An arginine projects from a helix beside an exposed β-strand, marking the binding site on this target, the KH type-2 domain of small ribosomal subunit protein uS3 from Dehalococcoides mccartyi.

Target sequence: LRKAISKKYVDAAISQVDIERQSNKVTVSVRTARPGIVIGRGGQRVDEMRHFLEDLIGKKVQLNIVEIS

Starting nanobody: QVQLQESGGGLVQPGGSLRLSCAASGFTFSKYAMSWVRQAPEKGLEWVSTINWDGTIIYYKDSVKGRFTVSRDNAKNTLYLQMNSLKPEDAAQYYCARNRRKGSGGPGGDIDLRGQGTQVTVSS

Modelled complex:
């Protein structure tokens, strides 16, 4: 899972991905120094990331983006 | 009238917890991303967290991740901030804010409405 995110979003300066699994959802936290790249224009990239993860995992995904200063 | 009203602030010891609430009225709450921002004395406004319209994407400042949890209840038109493991540097006036609907909802996103705030004080 971490490899899939890193491979697909190599330009987003992702430093860490944390995954927390629950019975009916998965929480994915992505730490980045460049949240604008992860978010994309109008939030398009981050919405695509959430859908991509839901398709891959087969469960609802709570996506957290953590801005590192 | 369009309004945001914060509550739940108070005095707490370091390591303590508080839960802030923000009641929204006068607009369709479930169509907007929402933010928490804060202002400490002698400091500018600092972004803390943003949650998208249905709560599936949440943005946190690194310094609060793991200690603060943002949530929303669209049926009750309410935004929440659960603050755990509070530190003296968290002491501030906390504001509930509405992001512009077309914006990304990310850090420092466009805010077009802000409440009056609620004071959080952390002292031994």
């Amino acid at each position: 899972l971490r490899k899939a995110i890193s491979k697909k979003y190599v330009d987003a300066a992702i430093s860490q991905v944390d995954i927390e699994r629950q019975s009916n959802k998965v929480t994915v936290s992505v730490r980045t120094a460049r949240p604008g790249i992860v978010i994309g224009r109008g939030g398009q990239r981050v919405d695509e990331m959430r859908h991509f993860l839901e398709d891959l995992i087969g469960k609802k995904v709570q996506l957290n983006i953590v801005e590192i200063s | 009238q369009v309004q945001l009203q914060e509550s739940g602030g108070g005095l707490v010891q370091p390591g303590g917890s508080l839960r802030l609430s923000c009641a929204a009225s006068g607009f369709t709450f479930s169509k907007y991303a929402m933010s928490w921002v804060r202002q400490a004395p002698e400091k500018g406004l600092e972004w803390v967290s943003t949650i998208n319209w249905d709560g599936t994407i949440i943005y946190y400042k690194d310094s609060v991740k793991g200690r603060f949890t943002v949530s929303r209840d669209n049926a009750k038109n309410t935004l929440y901030l659960q603050m755990n493991s509070l530190k003296p540097e968290d002491a501030a006036q906390y504001y509930c804010a509405r992001n512009r609907r077309k914006g990304s909802g990310g850090p420092g996103g466009d805010i077009d409405l802000r409440g009056q705030g609620t004071q959080v004080t952390v002292s031994s």

Every structure and outcome here comes from computational prediction, and none has been measured at the bench. Numbering is sequential along each chain and follows no antibody scheme.

The binder's CDR2 loop and adjoining framework run alongside the target strand, making backbone hydrogen bonds with target Leu63, Ile65 and Glu67. Binder Thr56 meets the arginine, Arg50, while binder Ile57, Ile58 and Tyr59 rest against target Val46, Gln62 and the Ile39/Ile65 pair, respectively. Each variant carries substitutions in the binder and is compared with the template, the best design so far.

The first variant combines p.Ile58Leu and p.Tyr59Asn, and the modelled interface deteriorates sharply. The binder can no longer be placed reliably. Small, polar asparagine seems a poor replacement for a ring covering two target isoleucines, although leucine's different branching beside target Gln62 may also matter.

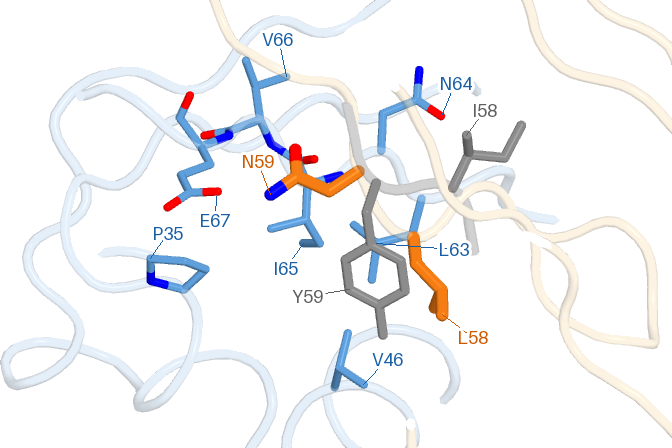
The p.Ile58Leu and p.Tyr59Asn variant is overlaid on the template's pose, with old side chains gray, new ones orange and target residues, including Val46, Asn64 and Ile65, blue. Dashes in these pictures mark polar contacts in a single prediction; the text follows the consensus of the predictions, so the two can differ.

Together, p.Ile57Tyr and p.Ile58Tyr are predicted to weaken binding greatly. The isoleucines lie against target Val46 and Gln62, and with tyrosines no dependable complex emerges. Two large rings may crowd the pairing of the backbones.

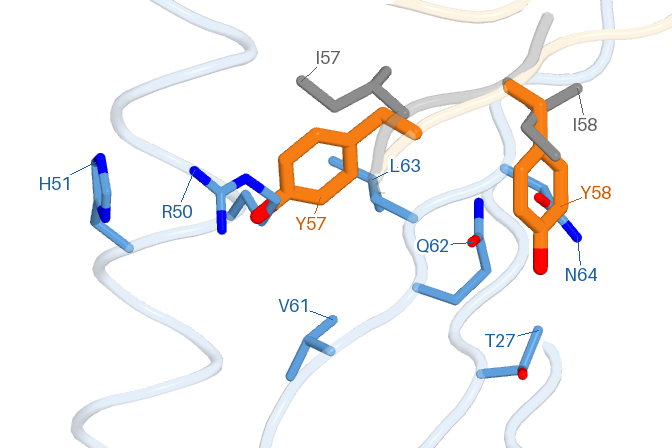
Substitutions p.Ile57Tyr and p.Ile58Tyr are laid onto the template's pose near target Arg50, Gln62 and Asn64.

On its own, p.Ile58His is predicted to improve binding. Histidine preserves the packing against target Gln62 and the backbone bonds to target Leu63 and Ile65, and adds a hydrogen bond to Gln62. Its ring nitrogens offer the glutamine amide a polar partner that isoleucine cannot, which probably explains the gain. This variant becomes the template.

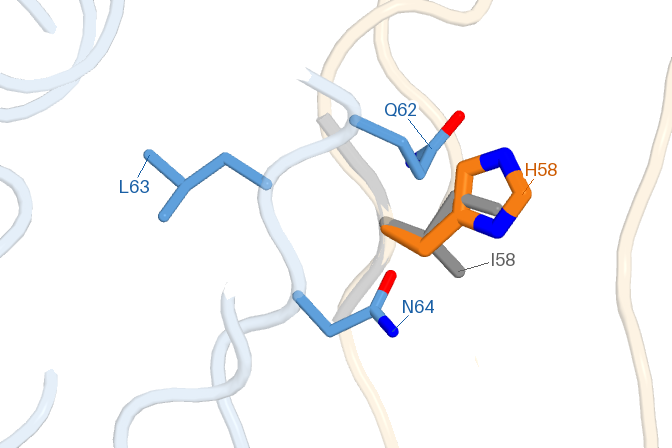
Substitution p.Ile58His is shown with target Gln62, Leu63 and Asn64.

With p.Trp53Asp and p.Gly105Ile, the modelled interface deteriorates severely. Binder position 53 has no persistent target contact before or after, and position 105, in CDR3, only grazes target Ile39 in either form. The contacts do not explain this loss.

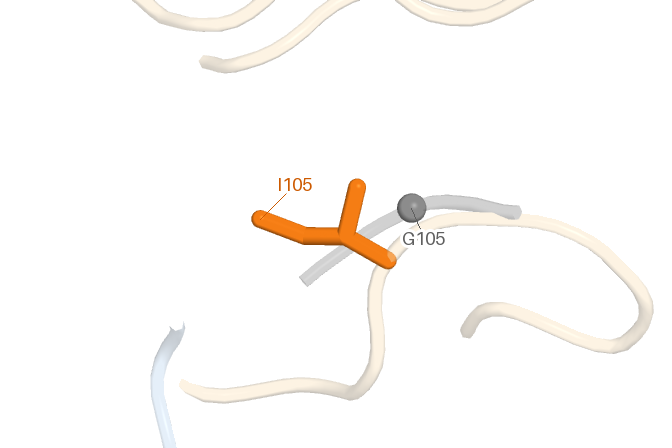
Substitution p.Gly105Ile appears with no target residue near enough to draw.

The single substitution p.Thr56Asp is predicted to impair binding greatly. Aspartate forms a salt bridge with target Arg50 and keeps the backbone bond to target Leu63, but threonine's hydrogen bonds to target Arg50 and Gln62 disappear. The new charge pair may not repay the cost of stripping water from a carboxylate.

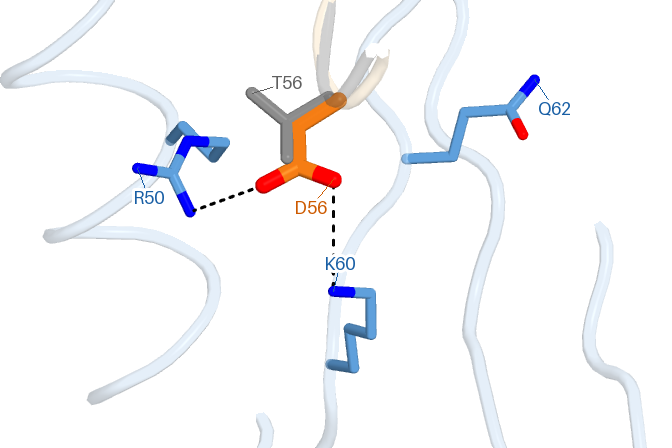
Target Arg50, Lys60 and Gln62 are drawn around p.Thr56Asp.

Pairing p.Thr56Asp with p.Lys102Arg is also predicted to weaken binding greatly. Binder Lys102 has no lasting contact in the template, and the variant has no trustworthy placement. Exchanging one positive side chain for another there fails to rescue the aspartate.

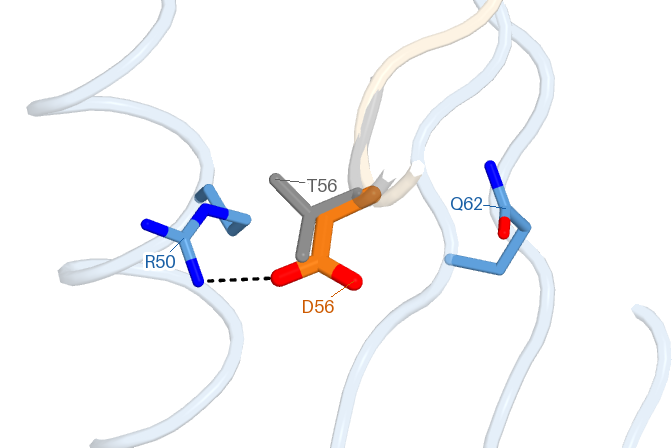
Substitution p.Thr56Asp is seen beside target Arg50 and Gln62.

When p.Asp54Glu, p.Thr56Glu and p.His58Phe come together, the modelled interface deteriorates drastically. The new contacts are uncertain, but phenylalanine cannot reproduce histidine's hydrogen bond to target Gln62, and binder position 56 again carries an acid. Either could contribute, as could lengthening binder Asp54, which has no stable target contact at this stage.

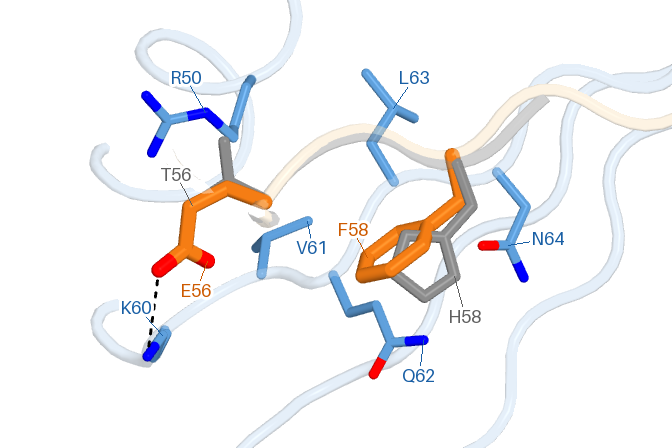
Substitutions p.His58Phe and p.Thr56Glu appear with target Arg50, Gln62 and Asn64.

In CDR3, p.Pro107Gly is predicted to weaken binding. Proline sits against target Pro35 and Glu67, whereas glycine merely brushes Glu67. Removing the ring takes away contact surface and probably loosens the loop as well.

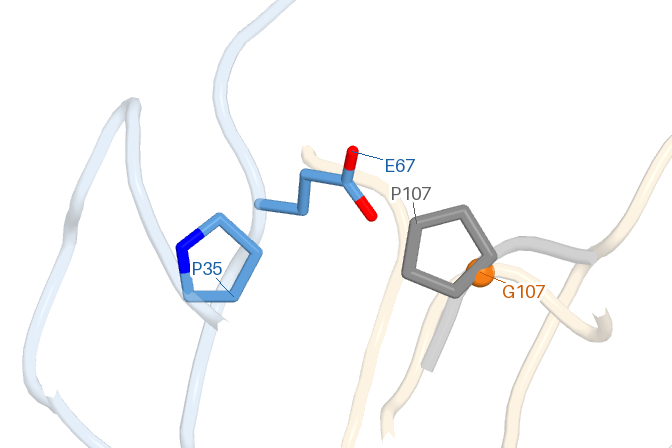
Substitution p.Pro107Gly is shown beside target Pro35 and Glu67.

The variant carrying p.Ile57Thr is predicted to impair binding severely. Isoleucine makes a hydrophobic contact with target Val46, and with threonine the binder finds no convincing position. Both side chains branch at the β-carbon, so that feature seems insufficient without isoleucine's larger nonpolar surface.

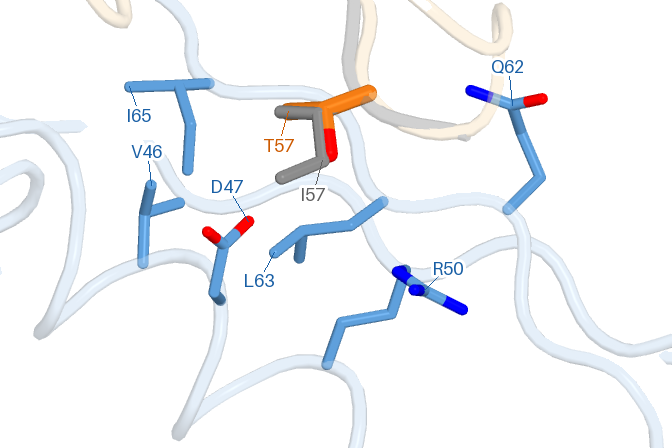
Substitution p.Ile57Thr is superimposed on the template's pose near target Val46, Arg50 and Leu63.

Combining p.His58Tyr, p.Tyr59Met and p.Pro107Tyr makes the modelled interface deteriorate steeply. The original side chains touch target Gln62, Ile39 and Pro35, among others, so three parts of the interface change at once. With no reliable complex to inspect, the loss cannot be assigned to any one.

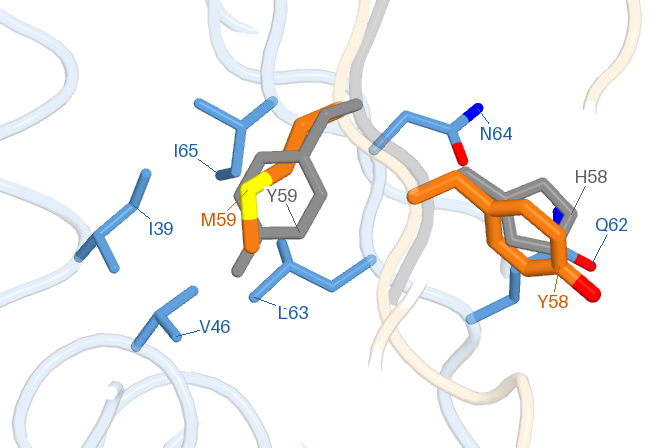
Target Ile39, Gln62 and Ile65 accompany p.His58Tyr and p.Tyr59Met.

Introducing p.Ile57Arg is predicted to weaken binding dramatically. The binder's placement becomes uncertain. A long, charged side chain is probably ill suited to target Val46 and may be repelled by target Arg50. Like the threonine result, this suggests a need for nonpolar packing.

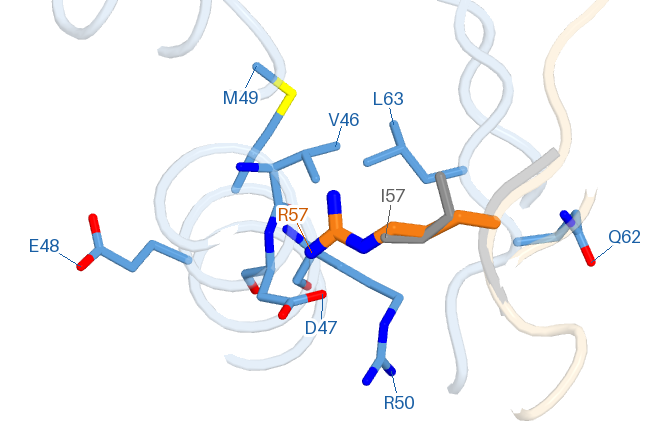
Substitution p.Ile57Arg is laid onto the template's pose among target Val46, Asp47 and Arg50.

A variant with p.Asp54Asn, p.Ile57Leu and p.Ser104Tyr is predicted to impair binding greatly. It yields no well-defined complex. Leucine may fit target Val46 less well despite being hydrophobic, or tyrosine may be too bulky where serine skims target Ile39 and Gly43. Neither effect is separable from the loss of charge at binder position 54.

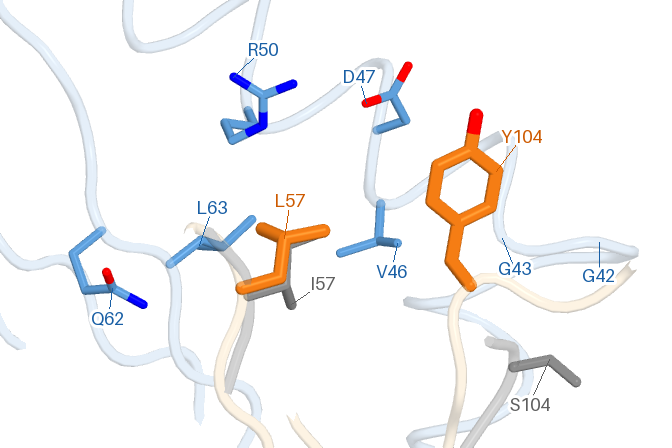
Substitutions p.Ile57Leu and p.Ser104Tyr are drawn with target Gly43, Val46 and Asp47.

With p.Asn52Ser, p.Thr56Asn and p.Ser104Ile, the modelled interface improves. Binder Ile104 now rests against target Gly43 and Asp47, replacing serine's glancing contact, and binder His58 gains packing against target Asn64. Binder Asn56 retains contact with target Arg50 and the backbone bond to Leu63, but loses threonine's other hydrogen bonds. Binder position 52 makes no steady contact either way. The added packing is a plausible cause, though no substitution is isolated, and all three enter the template.

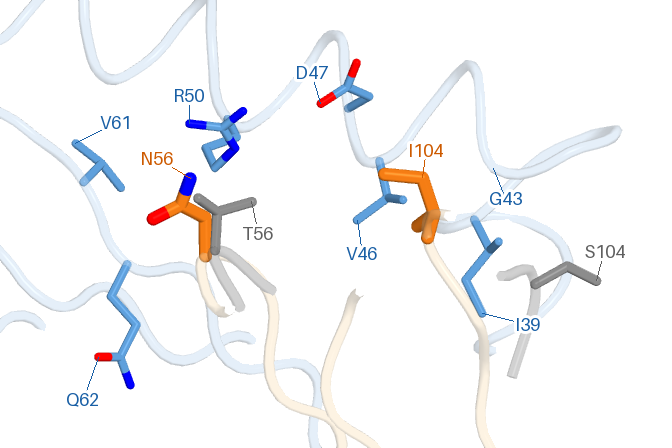
Substitutions p.Thr56Asn and p.Ser104Ile are shown with target Gly43, Asp47 and Arg50.

The combination of p.Ile57Leu, p.His58Ser and p.Tyr59Phe is predicted to weaken binding severely. No credible arrangement of the two chains results. Serine is probably too short to span target Gln62 and Asn64 as histidine does, and leucine again changes the shape facing target Val46.

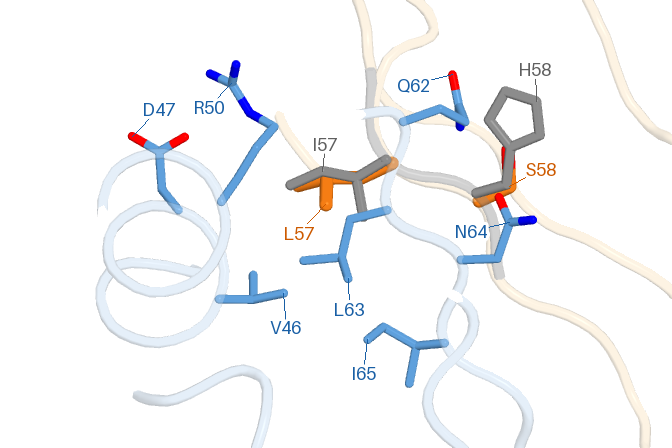
Target Val46, Gln62 and Asn64 are drawn near p.His58Ser and p.Ile57Leu.

Together, p.Tyr59Phe and p.Gly109Leu are predicted to strengthen binding. Phenylalanine covers target Ile39 and Ile65 as tyrosine does, so the hydroxyl appears dispensable and its removal is an unlikely cause of the previous loss. Binder position 109 has no persistent contact as glycine or leucine, and the contacts leave the gain unexplained. Both substitutions are carried forward.

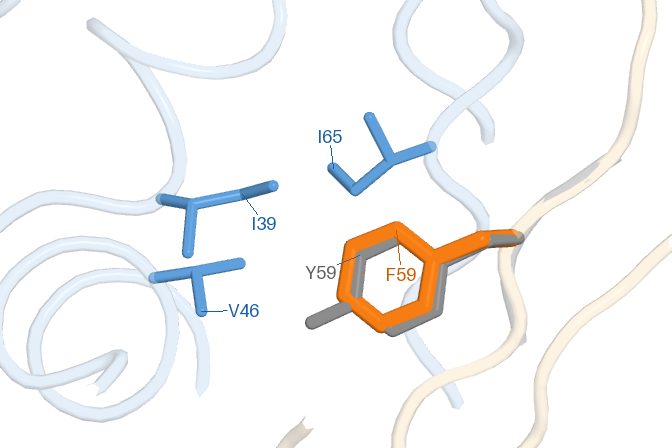
Substitution p.Tyr59Phe appears with target Ile39, Val46 and Ile65.

After p.Asp54Trp and p.His58Tyr, the modelled interface deteriorates sharply. In the current template, binder Asp54 forms a salt bridge with target Arg50, which tryptophan gives up without gaining a steady contact. Tyrosine keeps histidine's packing but lacks its hydrogen bond to target Gln62, and binder Asn56 loses its backbone bond to target Leu63. These polar losses apparently outweigh a new contact between binder Ile104 and target Val46.

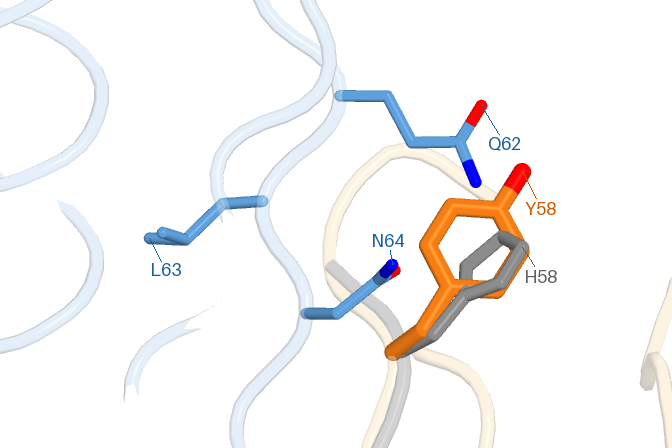
Substitution p.His58Tyr is seen with target Gln62, Leu63 and Asn64.

Making p.Asn56Thr alongside p.Gly105Pro is predicted to impair binding. Threonine recovers its hydrogen bonds to target Arg50 and Gln62, while proline loses glycine's faint contact with target Ile39. Proline may restrict the loop next to binder Ile104, or asparagine may suit this template better. In either case, extra hydrogen bonds do not guarantee a better design.

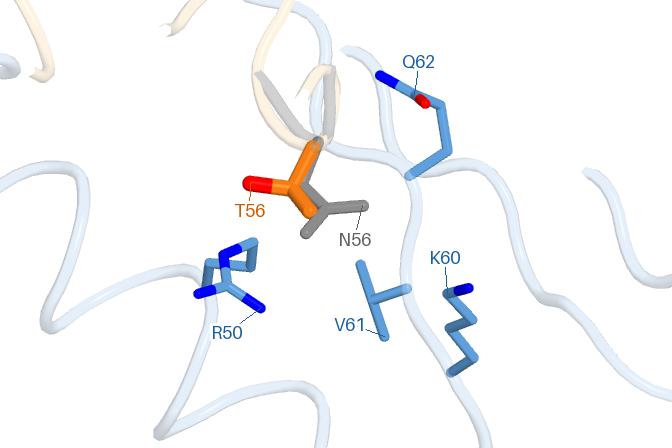
Substitution p.Asn56Thr is shown near target Arg50, Val61 and Gln62.

The best design carries p.Asn52Ser, p.Thr56Asn, p.Ile58His, p.Tyr59Phe, p.Ser104Ile and p.Gly109Leu. Its interface is modelled with confidence and is greatly improved over the start.

Final sequence: QVQLQESGGGLVQPGGSLRLSCAASGFTFSKYAMSWVRQAPEKGLEWVSTISWDGNIHFYKDSVKGRFTVSRDNAKNTLYLQMNSLKPEDAAQYYCARNRRKGIGGPGLDIDLRGQGTQVTVSS

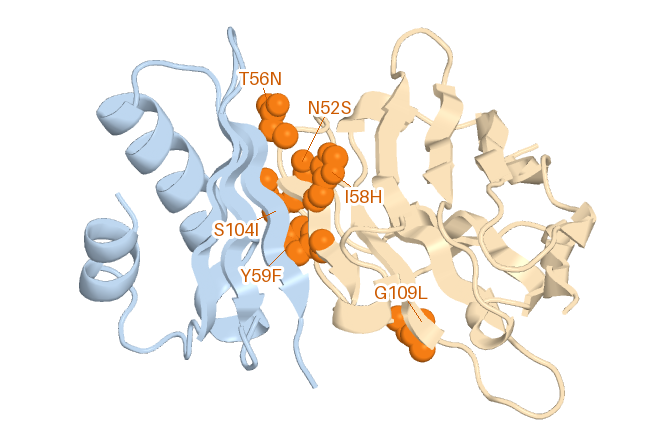
The whole final complex shows the target in pale blue and the binder in pale orange, with side chains that differ from the start as orange spheres.

For this target, the predictions favor a binder whose positions 56, 58, 60 and 62 pair through their backbone with the exposed strand. The binder's framework supplies contacts that no variant tests: Tyr60 and Lys65 lie against target Asn64, and binder Asp62 forms a salt bridge with target Arg31.

Within CDR2, the favored side chains are isoleucine at 57 against target Val46 and Arg50, histidine at 58 to hydrogen-bond with target Gln62, and an aromatic ring at 59 over target Ile39 and Ile65. Histidine is the only gain traced to a single substitution. Around target Arg50, the preferred binder has an acid at 54 and a small, neutral polar residue at 56. In CDR3, it has isoleucine at 104 against target Gly43 and Asp47, and proline at 107 against target Pro35, Ile39 and Glu67.

The predictions argue against an acid at binder position 56, threonine or arginine at 57, and glycine at 107. Phenylalanine or tyrosine at 58, leucine at 57 and replacements of binder Gly105 also look unfavorable, although that evidence comes only from combined substitutions.